The target is bacterial translation initiation factor IF-1.

Target sequence: MAKEENIEVQGTILETLPNAMFRVELENGQVILAYVSGKMRMHFIKILPGDKVTIELSPYDLTKGRITYRFK

Starting binder: DKEAEKFIKKATKIMKKKLAKARKKVKKKKNGKKLLKKFKKIENSFNKAFSSGEKKDIKFMKKVFKKIAKILEKYIQ

Predicted complex (target, then binder):
Amino acid sequence: MAKEENIEVQGTILETLPNAMFRVELENGQVILAYVSGKMRMHFIKILPGDKVTIELSPYDLTKGRITYRFK
Amino acid sequence: DKEAEKFIKKATKIMKKKLAKARKKVKKKKNGKKLLKKFKKIENSFNKAFSSGEKKDIKFMKKVFKKIAKILEKYIQ
């Protein structure tokens, strides 16, 4: 229950926001709010507008996501 | 247009049935109250994803349906 698998989607970073948050446009055109995973922060991965990313959406709240990967 | 509406109606009917089964299975469990609350959140997410009615969302809707169904099946067995 605590570690349920999330819905994995892809998106493109539209803009950066304070506190390592981002506005992301999903493939379906929907815009959500996303934050960077702790692992990515620990590895100092920089995310810029235009970057393609993988996002995990919670089935309990589809309006927010966690960025887990940045495509090169 | 009509094809997408057919999918949405069928998926909604199936999801309603799965939610009812899952709720019945967990209702009297020790953590039942907490699980029922989580199932309500899942129901809200499903309804939001499927009630928008936009054709572009079919790929997304399928992902949401598949994941939520998989979660609920853990309790239905």

Every structure and every change in binding described here is predicted, not measured.

The first mutant of the binder is K38->W + F60->Q + K67->S. In helix 2, K38 rests on target Y60. In helix 3, F60 covers target V9, N28, L57 and L62, and K67 lies along target E5, N6 and I7. The mutant ranks far worse than the starting design, which remains the incumbent. No reliable complex emerges. Putting a polar glutamine on a largely hydrophobic patch is a plausible cause, though the mutations cannot be separated.

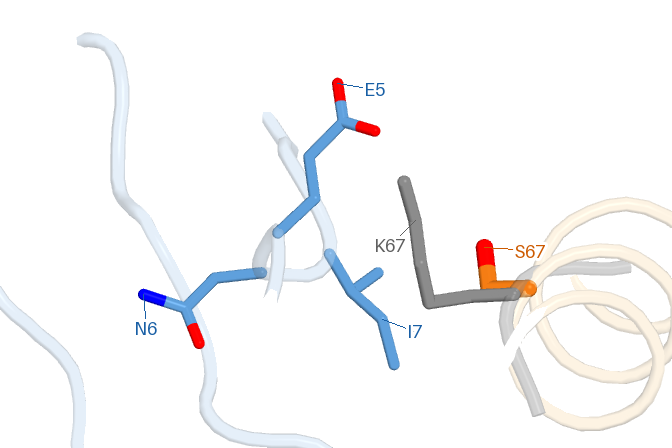
K67->S is shown with the old side chain in gray, the new one in orange, and target E5, N6 and I7 in blue. Only one of the repeated predictions is pictured each time, with dashes for its possible hydrogen bonds; the text goes by what most predictions agree on, which may be fewer bonds.

I42->L alters a helix 2 residue that leans on target Y60. This mutant ranks better and becomes the incumbent. Leucine touches target P59 as well as Y60, probably because moving the branch away from the backbone improves the fit against both rings. Binder K48 also gains target T63, binder K63 gains target I7, and binder K67 trades target N6 for P59.

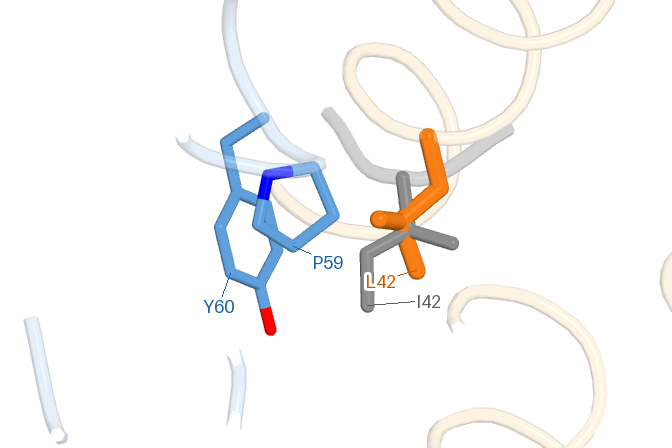
I42->L is shown with target P59 and Y60.

In D57->T + V64->F + I68->Y + K74->Q, the original D57 grazes target N28, V64 sits on target I7 and L62, I68 grazes target P59, and K74 forms a salt bridge with target E5. The combination ranks far worse and cannot be placed reliably on the target. Two new aromatic rings may crowd the face of helix 3.

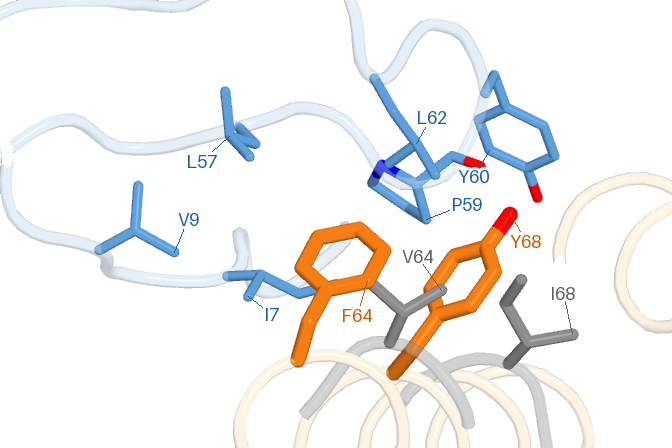
V64->F + I68->Y is shown with target I7, V9, L57, P59, Y60 and L62.

Next comes S45->A + K67->R + I68->S. Binder S45 hydrogen-bonds to the backbone of target P59 and touches L62. Binder K67 bonds to the backbone of target E4 and lies across E5, I7 and P59, while binder I68 skims that same proline. The result ranks far worse, with no dependable structure. A polar serine at 68 might weaken hydrophobic packing.

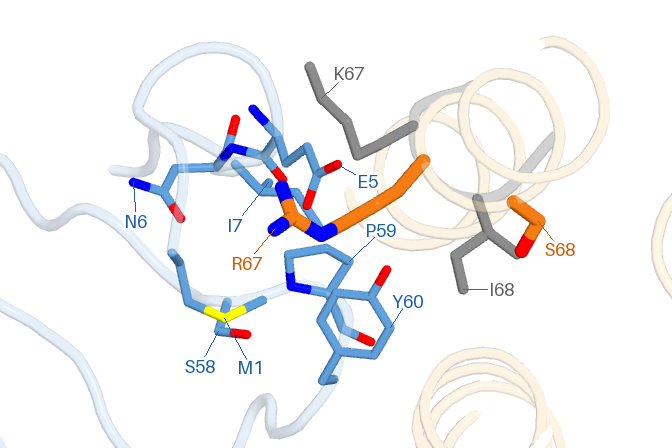
K67->R + I68->S appears with target residues including E5, I7 and P59.

K41->A + D57->H + F60->Y + K67->R changes the binder's contacts with, respectively, target Y60, N28, the V9/L57/L62 patch and the region around E5. It ranks about the same, so the incumbent stays. A41 still touches target Y60, H57 bonds to the backbone of target N28, and R67 to that of target E4, E5 and N6. The new tyrosine swaps target L62 for N28, and binder K63 leaves target I7. Lost packing may offset the added hydrogen bonds.

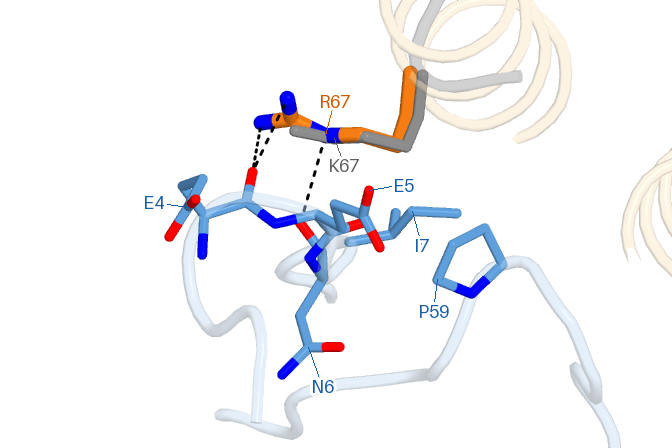
K67->R is shown with target E4, E5, N6, I7 and P59.

F60->I, on its own, replaces the ring that covers target V9, L57 and L62. It ranks far worse, and no convincing binding mode is found. Hydrophobicity alone seems insufficient here: the shorter, beta-branched isoleucine probably cannot span the patch as an aromatic ring does.

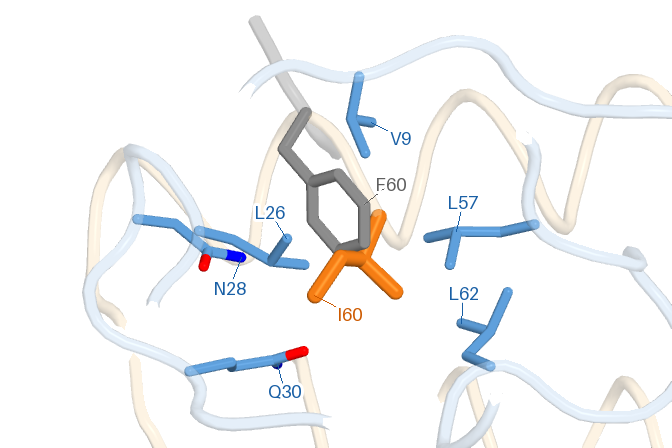
F60->I appears with target residues including V9, L57 and L62.

G53->T changes a binder loop residue with no stable target contact. The ranking is essentially unchanged, and the mutation is not kept. Threonine finds no steady partner either, and binder K67 loses its bond to the backbone of target E4 at little apparent cost.

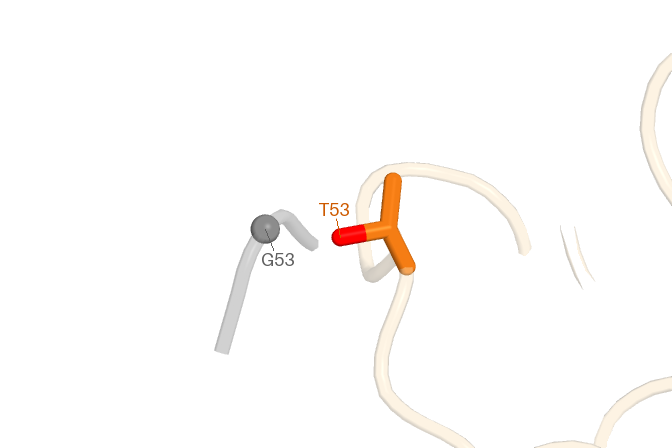
G53->T is shown with no target residue near enough to draw.

L42->F + D57->A + K67->Y replaces the leucine on target P59 and Y60, the aspartate beside target N28, and the lysine spanning target E4, E5, I7 and P59. This mutant ranks far worse. There is no trustworthy complex to inspect, but two bulky rings converging on target P59 could be hard to accommodate.

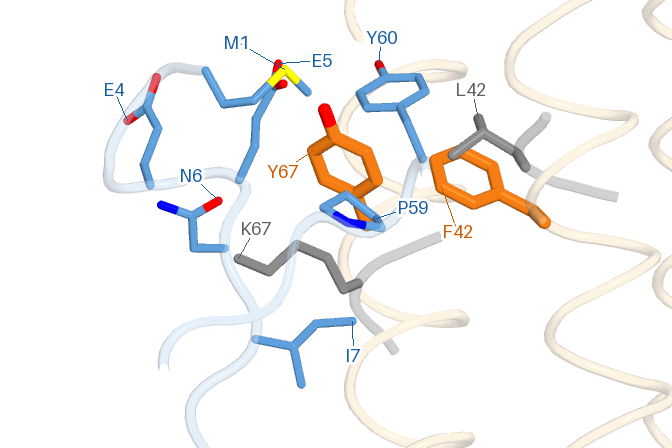
L42->F + K67->Y is shown with target residues including E5, I7, P59 and Y60.

K41->F + S45->M + K63->R + I71->V involves both contact helices. K41 touches target Y60, S45 meets target P59 and L62, K63 touches target I7 and bonds to the E8 backbone, and I71 rests on target P59. The set ranks far worse, leaving the binder's placement uncertain. One possibility is that methionine is too long for the space serine occupies.

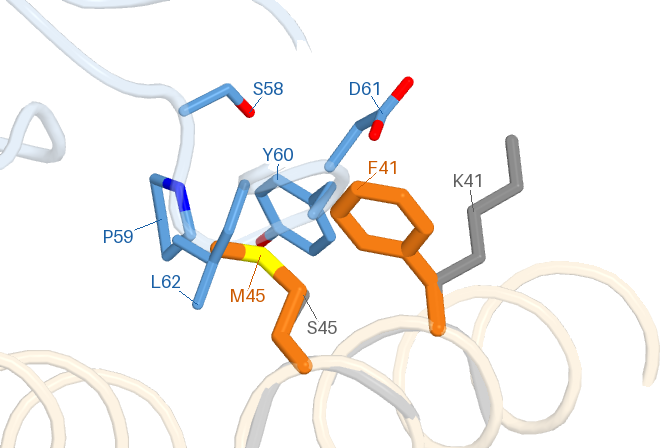
K41->F + S45->M appears beside target S58 through L62.

In N31->D + D57->A + F60->I + K67->T, loop residue N31 has no steady partner, D57 brushes target N28, F60 covers the target's V9 patch, and K67 lies over target E5, I7 and P59. The mutant ranks far worse and yields no reliable complex. F60->I does this by itself, so little can be concluded about its companions.

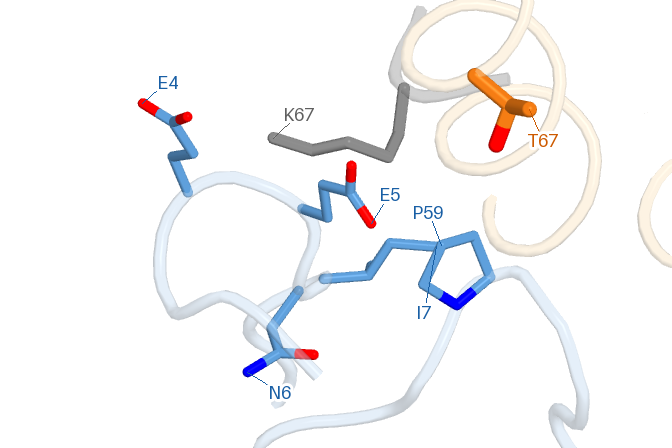
K67->T is shown with target E4, E5, N6, I7 and P59.

S45->A + K67->Y + I71->L changes three binder residues that all contact target P59, the serine through a hydrogen bond. It ranks far worse, without a well-defined binding mode. Both mutants carrying tyrosine at 67 share this fate, which suggests that a large ring fits poorly there, although neither isolates it.

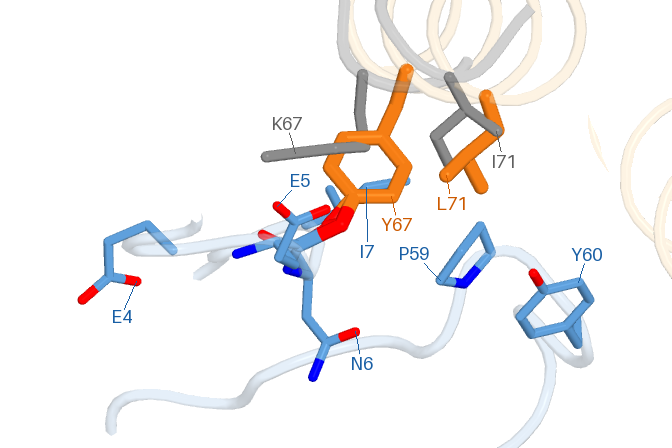
K67->Y + I71->L appears with target E4 through I7, P59 and Y60.

S45->V + S52->P + K67->H replaces the side chains bonded to the backbones of target P59 and E4, along with loop residue S52, which has no steady contact. This one ranks worse. V45 nestles against target P59, Y60 and L62 but cannot make the hydrogen bond. H67 keeps target E5 and I7 and bonds to the N6 backbone, giving up E4 and P59. Binder K48 and V64 lose target T63 and L62, respectively, hinting that the helices sit less snugly.

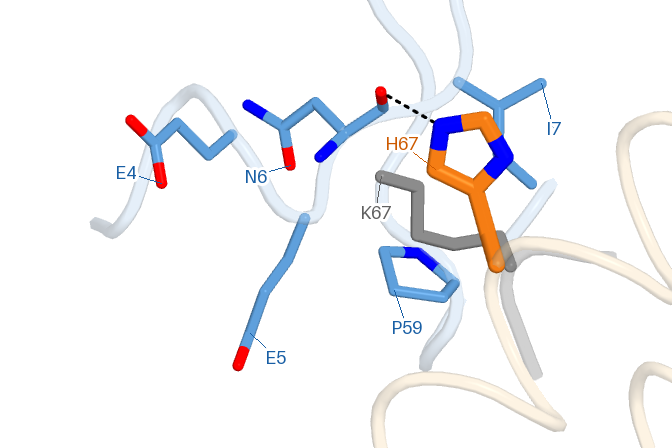
K67->H is shown with target E4, E5, N6, I7 and P59.

I68->H is a single mutation at a helix 3 residue that only skims target P59. It ranks far worse. Histidine presses on that proline and hydrogen-bonds to its backbone, but the binder shifts and its K48 loses target T63. The new contact probably comes at the expense of the overall fit.

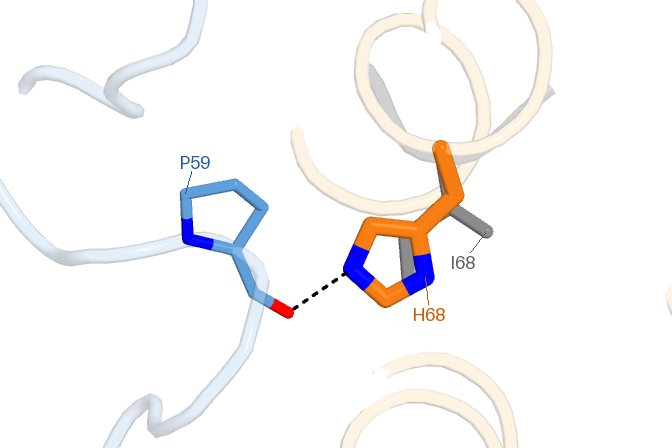
I68->H is shown beside target P59.

In K48->F + S52->G + K59->R, only K48 of helix 2 starts with a steady contact, to target T63. The mutant ranks better and takes over as the incumbent. F48 spreads across target Q30, I32, L62 and T63, with a backbone hydrogen bond to Q30, and binder F60 gains target L26. G52 just brushes target N28 and Q30, and R59 has no steady partner. The ring's coverage of hydrophobic surface is the likeliest explanation, though it is not tested alone.

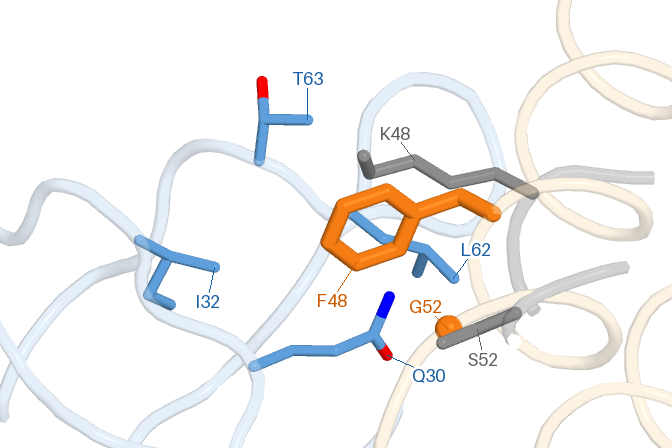
K48->F + S52->G appears with target Q30, I32, L62 and T63.

K63->L replaces a lysine that lies on target I7 and bonds to the backbone of target E8. It ranks level with the incumbent and is not adopted. Leucine keeps the packing without the hydrogen bond, while binder F60 loses target L26 and N28. Nonpolar contact may be most of what position 63 supplies.

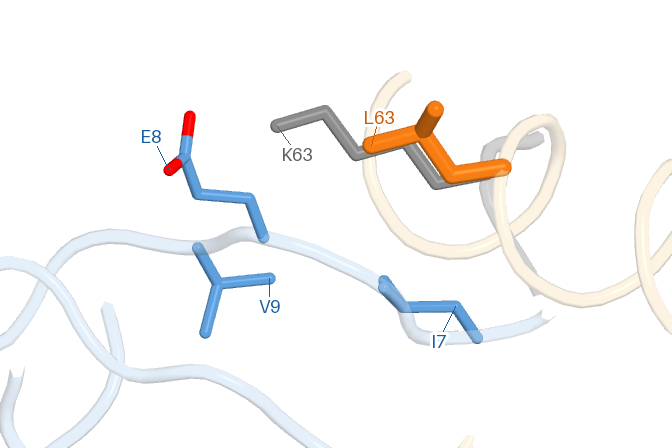
K63->L is shown with target I7, E8 and V9.

In K56->N + I68->Q + K74->R, neither K56 nor I68 steadily touches the target in the incumbent, while K74 pairs with target E5. The combination ranks far worse. N56 has no steady partner, R74 keeps the salt bridge, and Q68 bonds to the backbone of target P59. Binder L42 loses that proline as binder S45 and I71 gain target Y60. As with histidine, a polar residue at 68 appears to disturb the surrounding packing.

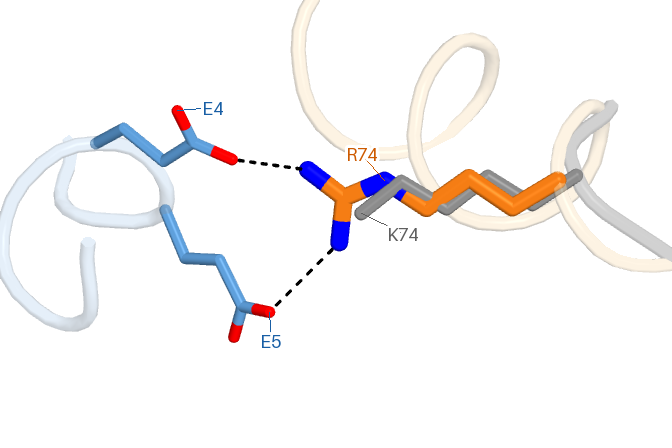
K74->R is shown with target E4 and E5.

S45->A + E54->K + K67->T + K74->R replaces the serine bonded to target P59, a loop glutamate grazing target N28, the lysine bonded to target E4, and the lysine paired with target E5. It ranks better, and all four mutations pass into the incumbent. A45 retains target L62, T67 retains target E5, I7 and P59, and R74 keeps the salt bridge. The old hydrogen bonds from 45 and 67 vanish, but binder K54 and K55 now bond backbone to backbone with target N28, and binder V64 picks up target I7. A better-seated loop may explain the gain, perhaps helped by removing a negative charge near an acidic part of the target.

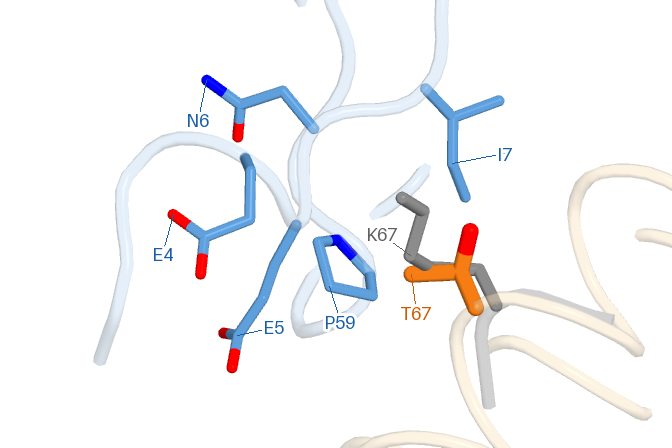
K67->T appears beside target E4, E5, N6, I7 and P59.

In L42->I + G52->A + G53->P + I68->M, the leucine rests on target P59 and Y60, both glycines brush target N28 and Q30, and I68 skims target P59. The mutant ranks worse. I42 loses target P59, which M68 now contacts, while A52 grazes only target Q30 and P53 only target N28. Binder F60 gains target N28, and binder K63 loses target I7. Undoing the helpful leucine probably contributes, and a stiffer loop may too.

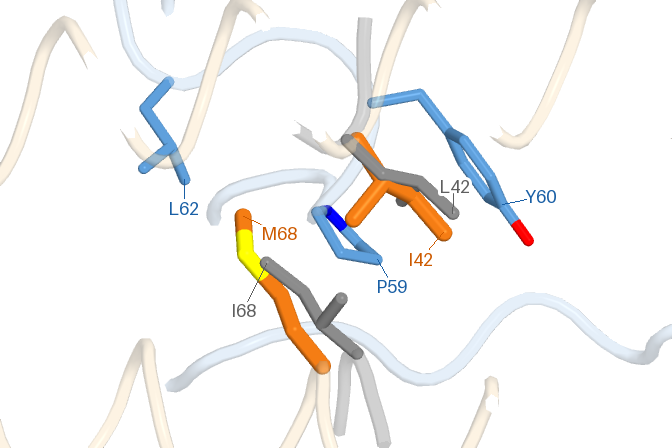
L42->I + I68->M is shown with target P59, Y60 and L62.

The best design carries I42->L + S45->A + K48->F + S52->G + E54->K + K59->R + K67->T + K74->R. It ranks far better than the start, and its interface is predicted with confidence.

Final binder: DKEAEKFIKKATKIMKKKLAKARKKVKKKKNGKKLLKKFKKLENAFNFAFSGGKKKDIRFMKKVFKTIAKILERYIQ

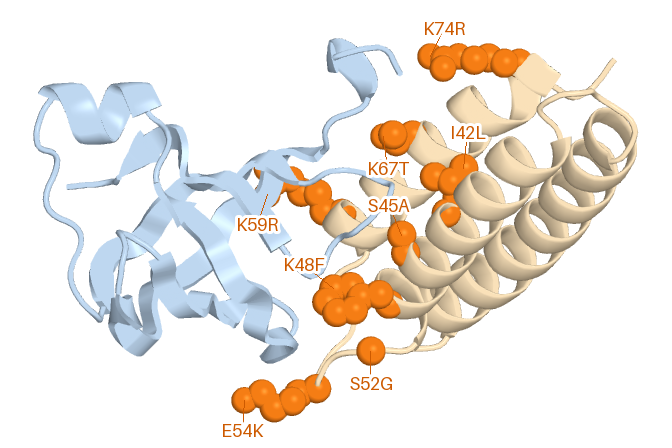
The whole complex shows the target in pale blue and the binder in pale orange, with side chains that differ from the start as orange spheres.

The predictions favor a binder that lays two helices over the target's hydrophobic surface. Binder position 60 wants an aromatic ring on target V9 and L57, and position 42 prefers leucine to isoleucine against target P59 and Y60. These two preferences rest on single mutations. Combined mutations support phenylalanine at 48, reaching target I32 and L62, and a small residue at 45. Valine at 64, threonine or a flexible basic residue at 67, and isoleucine at 71 complete the packing around target I7 and P59.

At the edges, the favored binder has lysines at 38 and 41 along target Y60, lysine or leucine at 63 on target I7, a positive charge at 74 for target E5, and a loop backbone that pairs with target N28.

The predictions argue against removing the ring at binder 60 and, less certainly, against bulky residues at 45 and 64 or tyrosine at 67. They also favor keeping isoleucine at 68, although it hardly meets the target: every mutant replacing it ranks worse, even when the replacement adds a hydrogen bond.